Student: The target is the anti-sigma F factor antagonist from unclassified Eubacteriales, with this sequence: MKLVYKCIGKNMVVKFIGEIDHHQSKTVREEIDSVIYNDNIKNIIFDFSNVDFMDSSGIGMILGRYKKVEDKDGKIFLVNVRGNLDDIFKISGLYSVAQKYNTVSEALEVV

The starting antibody Fv is: VH: EVQLVESGGGLVKPGGSLKLSCAASGFTFSSYEMSWVRQTPEKRLEWVAMIRYNGSRKYYPDSVKGRFTISRDNAKNTLYLQMSSLRSEDTAMYYCARILASGGFDYWGQGTLVTVSA VL: DIQMTQSPASQSASLGESVTITCLASQTVDIDVAWYQQKPGKSPQLLIYADDILKDGVPSRFSGSGSGTKFSFKISSLQAEDFVSYYCQQYSDIPWTFGGGTKLEIK

Co-folded model of the target and the binder:
Amino acid sequence: MKLVYKCIGKNMVVKFIGEIDHHQSKTVREEIDSVIYNDNIKNIIFDFSNVDFMDSSGIGMILGRYKKVEDKDGKIFLVNVRGNLDDIFKISGLYSVAQKYNTVSEALEVV
Amino acid sequence: EVQLVESGGGLVKPGGSLKLSCAASGFTFSSYEMSWVRQTPEKRLEWVAMIRYNGSRKYYPDSVKGRFTISRDNAKNTLYLQMSSLRSEDTAMYYCARILASGGFDYWGQGTLVTVSA
Amino acid sequence: DIQMTQSPASQSASLGESVTITCLASQTVDIDVAWYQQKPGKSPQLLIYADDILKDGVPSRFSGSGSGTKFSFKISSLQAEDFVSYYCQQYSDIPWTFGGGTKLEIK
């Protein structure tokens, strides 16, 4: 699994190449948190274009990042969510704390 | 209501094998990660195994890796734990547990006792 | 592996008092902490997850707090049914690990 990101102002766009699983979730959280702190990130846009499924390690990672940015009125955006992953996010209740958009560009337009 | 019912525990000699089953009902079993958790006679809780909702990944602590295999049959709503090369330290109450979507164990069965003794 | 050090191992208290149980993680566990209650002869039952979120149906006298490595679990206004065992658990990194437990006894 590889995490690719770029920062656009106070927005971090995060893309996953491969799967997040229980072996890798700690490293993913630490990498994202370092960028949040060092670049003073307010909003995070998670791009799932290369992700077809996710377990509790991935959902927990997203929820934890929501709580980290919530204090500064930051938002979590979930983009390119397809098929079974969309169903998983609905069942988990993740859409109650994060906003779904079709593309990174659409999410960046509302930040 | 969510129900998890374990079975298959018993007395076994060191080096032996045993297969545990967990019958699930009251929820969409195929949508949840599932786990086995054991409680030793000293009352310590130990995570033993977990399995992704579709079975594509399985996870174990080093203490049981290579000896225990978790599996699931989503058509039968059943979780399994195949234990081999059993040791006295594997003596415990074994619980079937459902993993909450964000992590943690929100429902536990009543447990099935495994005793490993010469 | 992440060790969860739970204290105290046992605690005596009276009805109506408040108690606090602490878990220390050997590494950061973010907010990925759960608290369980276990009555004698029964399986554990989830009370709190994600550090401070009460499971539906859990009385509000139970609460959790903390982040990173230090986590607290508090029971306010102790009831007779509360004098049982409690466990913390981290689910941030595998292997998922539990604290050693706290037995709460009526004084």

All the structures here are computer models, and the binding outcomes are predicted from them rather than measured.

Numbering each chain sequentially, what does heavy R57A + I99T do?

Tutor: Predicted binding is sharply reduced, so the starting design remains the parent. Heavy Arg57 forms salt bridges with target Glu19 and Asp21, which alanine cannot make, while heavy Ile99 only grazes target Ser56. The mutant cannot be placed reliably on the target, so its contacts, and each mutation's share of the loss, are unknown.

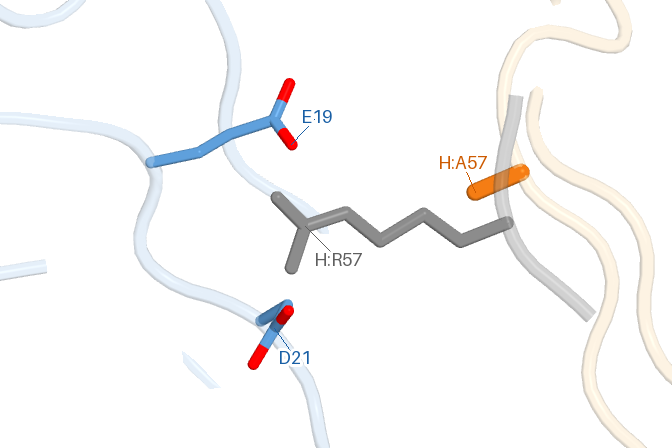
Heavy R57A beside target Glu19 and Asp21, with the old side chain gray, the new one orange and target residues blue. Only one of the repeated predictions is pictured each time, with dashes for its possible hydrogen bonds; only those that persist from model to model count as bonds in the text.

Student: What about heavy S102D + light D32E?

Tutor: It is expected to be a much weaker binder, and its position is uncertain. In the parent, heavy Ser102 brushes target Ser56, Ile59, Gly60 and Leu63, a largely nonpolar patch that may disfavor a charge. Light Asp32 just reaches target Arg29, and glutamate keeps its charge but needs more room.

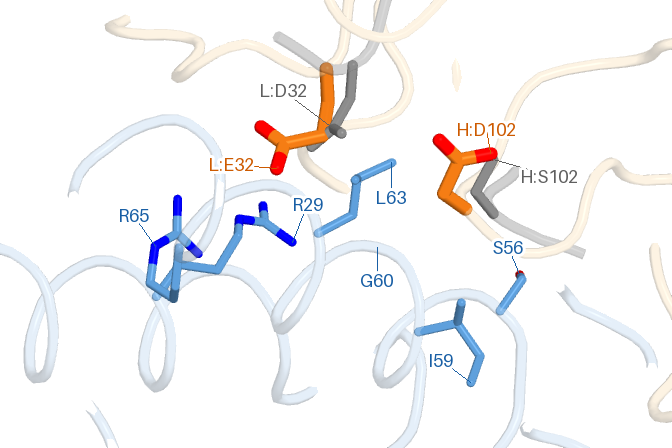
Heavy S102D + light D32E near target Arg29, Ile59, Gly60 and Leu63.

Student: And heavy Y53F + Y59D?

Tutor: Predicted binding is reduced. Heavy Phe53 keeps tyrosine's contact with target Phe53 and adds target Ile88. Heavy Tyr59 lies against target His22 and His23, whereas aspartate touches and hydrogen-bonds to His23 alone. Light Ser92 also loses its backbone hydrogen bond to target Arg29. Giving up a ring that covers both histidines may outweigh the gains.

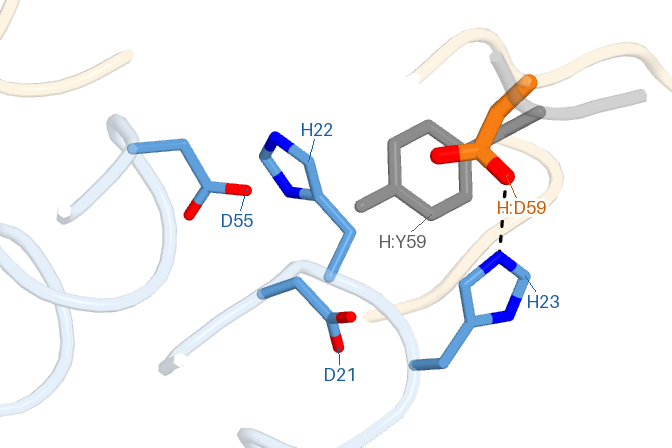
Heavy Y59D with target Asp21, His22, His23 and Asp55.

Student: How does heavy Y53L + light D32L fare?

Tutor: It is expected to be a stronger binder and becomes the parent. Heavy Leu53 retains target Phe53 and reaches target Ile88. Light Leu32 rests on target Gly60, where the lack of a side chain leaves room on the helix, while the old aspartate only skimmed target Arg29. Heavy Glu33, Arg52 and Asn54 gain packing too, though Glu33 loses its hydrogen bond to target His22. Better nonpolar fit is a plausible reason, but neither leucine is tested alone.

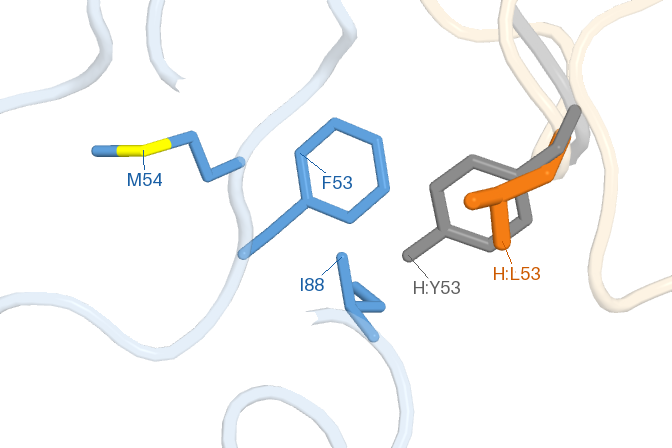
Heavy Y53L with target Phe53, Met54 and Ile88.

Student: On that parent, what does light L32R + S92R do?

Tutor: Predicted binding is greatly reduced, with no dependable model of the complex. In the parent, light Leu32 sits on target Gly60, and the backbone of light Ser92 bonds to target Arg29. Two long, positive side chains could crowd the helix or repel that arginine.

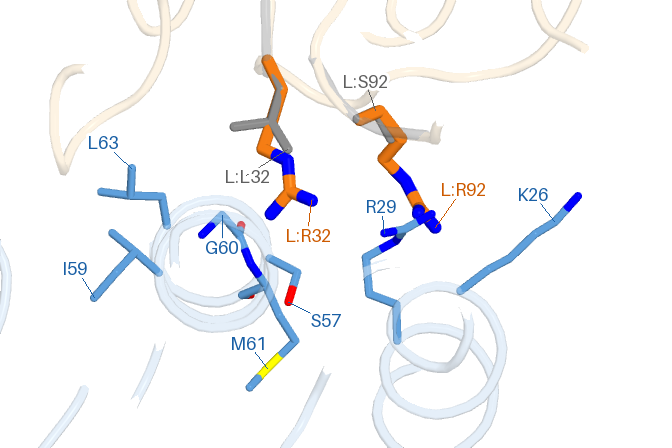
Light L32R + S92R laid onto the parent's pose, near target Lys26, Arg29 and Gly60.

Student: What happens with heavy R52K + R57K?

Tutor: A much weaker binder is expected. The salt bridges survive, from heavy Lys52 to target Glu19 and Asp55 and from heavy Lys57 to target Asp21. However, heavy Arg52 also bonds to the backbone of target Ile20 and leans on target Phe53, and lysine does neither. Arginine's flat, branched tip may offer something beyond charge, though these contacts do not fully explain so large a drop.

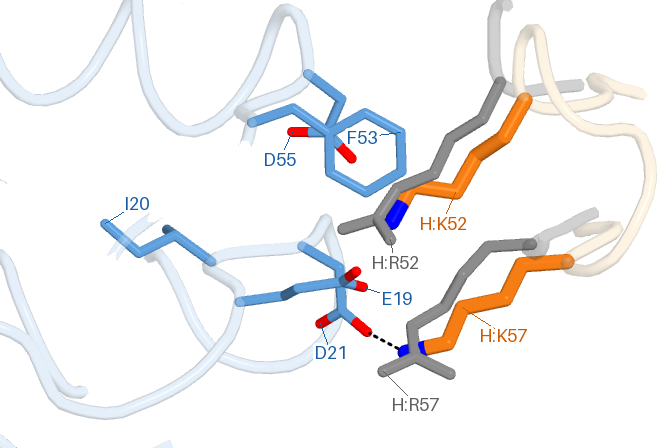
Heavy R52K + R57K with target Glu19, Ile20, Asp21, Phe53 and Asp55.

Student: And heavy E33R + R52H?

Tutor: Predicted binding is strongly reduced, and no reliable arrangement emerges. Heavy Glu33 lies near the like charge of target Asp55, but it also hydrogen-bonds to the side chain and backbone of target Ser56. Reversing its charge probably sacrifices those bonds, while the shorter, mostly neutral histidine is unlikely to reproduce heavy Arg52's salt bridges.

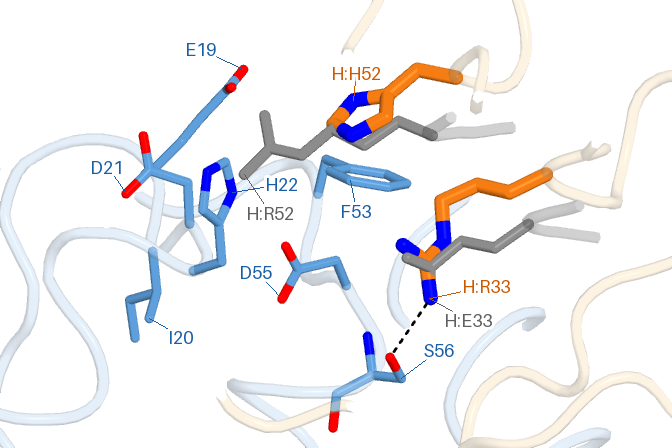
Heavy E33R + R52H near target Glu19, Phe53, Asp55 and Ser56.

Student: What comes of heavy L53W + N54M?

Tutor: This mutant is expected to be a far weaker binder. Heavy Trp53 still meets target Phe53 but trades target Ile88 for Asp55. Heavy Met54 loses asparagine's contact with target Phe53, as does heavy Arg52. The bulkier pair may unsettle the loop's fit around that ring.

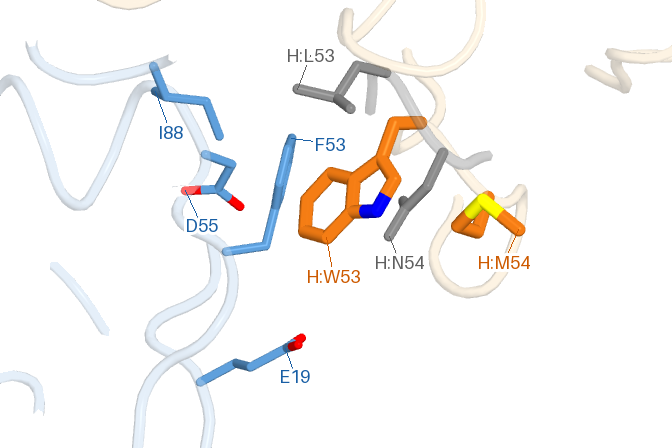
Heavy L53W + N54M with target Glu19, Phe53, Asp55 and Ile88.

Student: How about heavy I99D + A101P?

Tutor: Predicted binding is much reduced. Heavy Asp99 lacks even isoleucine's faint contact with target Ser56. Heavy Ala101 rests on target Ser56 and Ile59, while proline meets target Ile91 and Ser92 instead. An unpaired charge or a constrained loop backbone could be responsible.

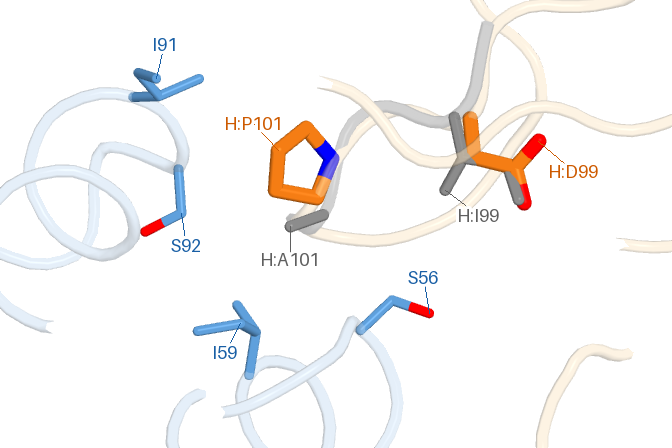
Heavy I99D + A101P with target Ser56, Ile59, Ile91 and Ser92.

Student: What does heavy Y59D + light D52R give?

Tutor: It is expected to be a much weaker binder, with no trustworthy placement. The heavy Tyr59 ring is again removed from target His22 and His23. Light Asp52 lies just within reach of target Lys67, so arginine there may introduce repulsion. Both mutants containing heavy Y59D lose ground, although neither isolates it.

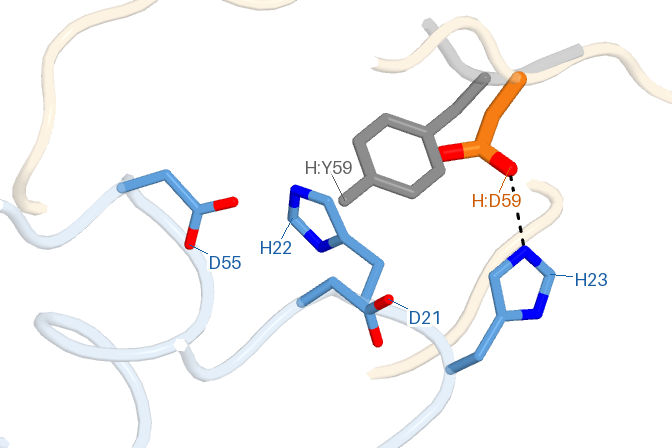
Heavy Y59D beside target Asp21, His22, His23 and Asp55.

Student: And heavy R52N + A101D?

Tutor: Predicted binding is reduced. Heavy Asn52 makes no lasting contact, giving up arginine's salt bridges to target Glu19 and Asp55, its backbone bond and its packing. Heavy Asp101 touches target Ser92 in place of Ser56 and Ile59. Asparagine is uncharged and probably too short to engage the acidic loops.

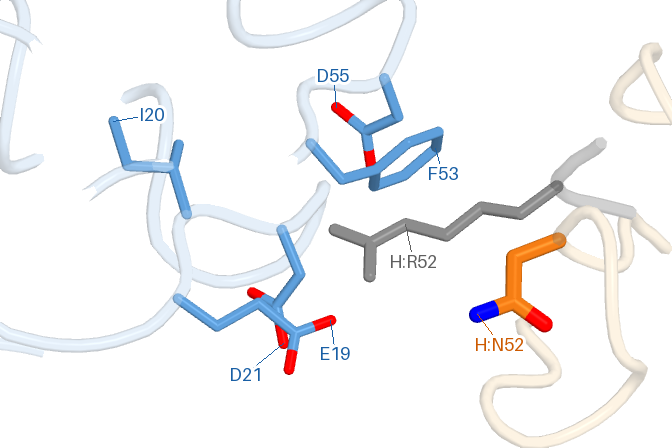
Heavy R52N with target Glu19, Ile20, Phe53 and Asp55.

Student: What about heavy R52Q + A101E?

Tutor: That too is expected to be a weaker binder. Heavy Gln52 reaches target Phe53 and hydrogen-bonds to target Asp55, but cannot form salt bridges. Heavy Glu101, like aspartate, shifts to target Ser92. The cost could lie in the lost positive charge, the added acid or both.

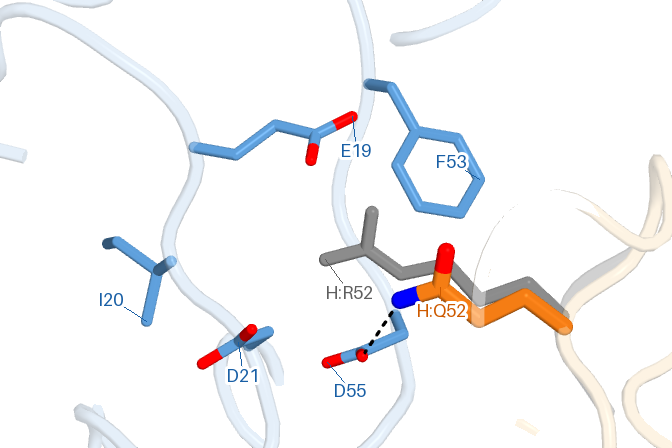
Heavy R52Q near target Glu19, Ile20, Phe53 and Asp55.

Student: And heavy R52T + light S92L?

Tutor: Here predicted binding is reduced again. Heavy Thr52 holds none of arginine's contacts. Light Leu92 lies against target Arg29 without the backbone hydrogen bond that serine makes, and light Gln27 loses its bond to target Lys26. Losing polar contacts on both chains is the likely cause.

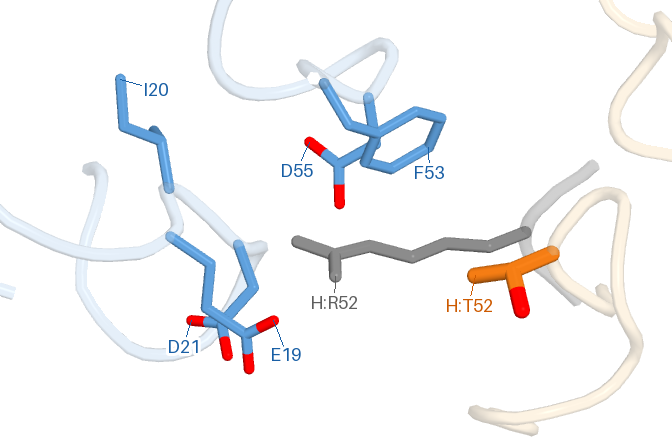
Heavy R52T beside target Glu19, Ile20, Phe53 and Asp55.

Student: How does heavy R57H + S102A compare?

Tutor: Predicted binding is essentially unchanged, and the parent is kept. Heavy His57 only brushes target Asp21, losing the salt bridge, and heavy Ala102 loses serine's hydrogen bond to the backbone of target Ser92. New contacts, from heavy Glu33 to target His22 and from light Ile31 to target Gly64, may compensate. But these also appear in mutants predicted to be weaker, so the tolerance is not well explained.

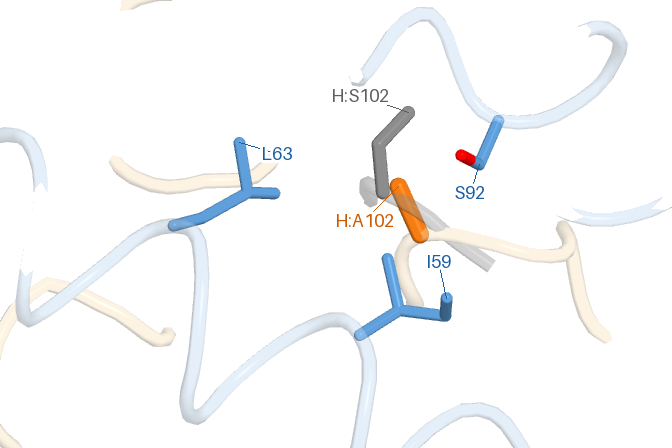
Heavy S102A with target Ile59, Leu63 and Ser92.

Student: What does heavy L100A + light D51E do?

Tutor: Predicted binding is improved, making this the new parent. Neither original residue has a stable target contact. Light Glu51, one carbon longer than aspartate, forms a salt bridge with target Lys67, while heavy Ala100 just grazes target Ser56. Light Asp30 and Ile31 gain packing on target Arg29 and Gly64, respectively, though some heavy-chain packing is lost. The extra reach plausibly helps, but the smaller alanine may also let the loops settle.

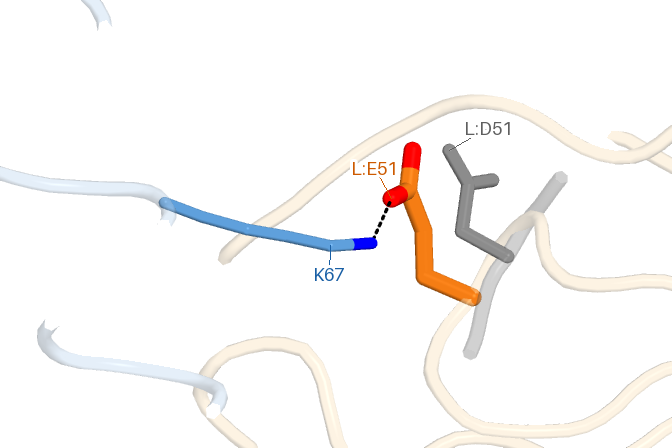
Light D51E with target Lys67.

Student: And heavy Y32R + N54D?

Tutor: It is expected to be a stronger binder, and both mutations are kept. Heavy Tyr32 only skims target Ile91 in the parent, heavy Asn54 has no persistent contact, and neither replacement holds on to the target. The changes lie elsewhere: heavy Arg52 switches a salt bridge from target Asp55 to Asp21 and releases target Ile20. Heavy Tyr59 gains a hydrogen bond to target Asp21, and heavy Ser102 gains one to the backbone of target Ser92. The benefit seems indirect, and the contacts do not reveal its cause.

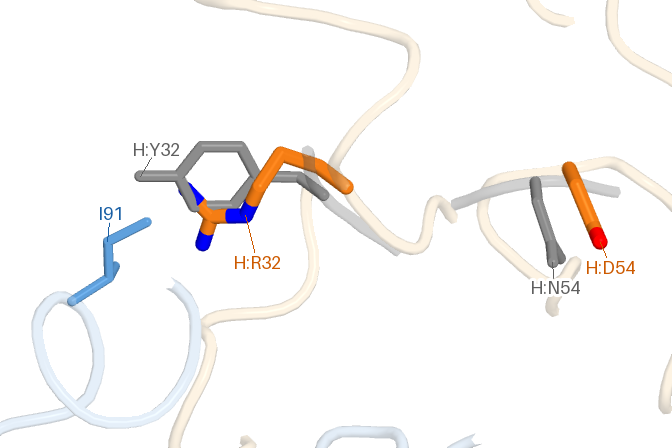
Heavy Y32R + N54D with target Ile91.

Student: Which design is best overall?

Tutor: The one carrying heavy Y32R + Y53L + N54D + L100A and light D32L + D51E. It is expected to be a much stronger binder than the starting design, and its interface is modelled with confidence. Its sequence is: VH: EVQLVESGGGLVKPGGSLKLSCAASGFTFSSREMSWVRQTPEKRLEWVAMIRLDGSRKYYPDSVKGRFTISRDNAKNTLYLQMSSLRSEDTAMYYCARIAASGGFDYWGQGTLVTVSA VL: DIQMTQSPASQSASLGESVTITCLASQTVDILVAWYQQKPGKSPQLLIYAEDILKDGVPSRFSGSGSGTKFSFKISSLQAEDFVSYYCQQYSDIPWTFGGGTKLEIK

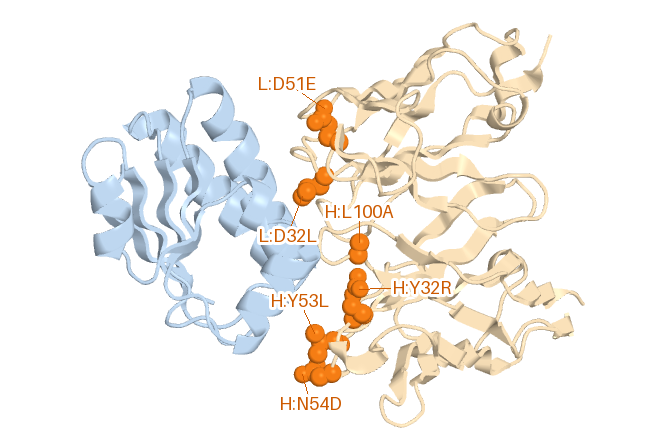
The final complex, with the target pale blue, the binder pale orange and side chains that differ from the start as orange spheres.

Student: So what does this target want from a binder?

Tutor: On the heavy chain, the predictions favor Arg52, which pairs with the acidic patch around target Glu19 and Asp21 while leaning on target Phe53. Heavy Arg57 joins it, though histidine is tolerated there in one pairing. They also favor aromatic heavy Tyr59 across target His22 and His23, heavy Glu33 accepting hydrogen bonds from target Ser56, medium-sized nonpolar heavy Leu53 on target Phe53, and small, uncharged residues at heavy 100 to 102.

On the light chain, they favor nonpolar Ile31 and Leu32 over the helix carrying target Gly60 and Gly64. Around these, acidic light Asp30, Glu51, Asp52 and Asp93 meet the basic patch of target Lys26, Arg29, Arg65 and Lys67, and light Ser92 hydrogen-bonds to target Arg29.

Because every mutation comes with a partner, blame at single positions is an inference. Still, the predictions disfavor replacing heavy Arg52, even with lysine, adding bulk at heavy 53 and 54, placing acids at heavy 59, 99, 101 or 102, and pointing light-chain arginines at the target's basic patch.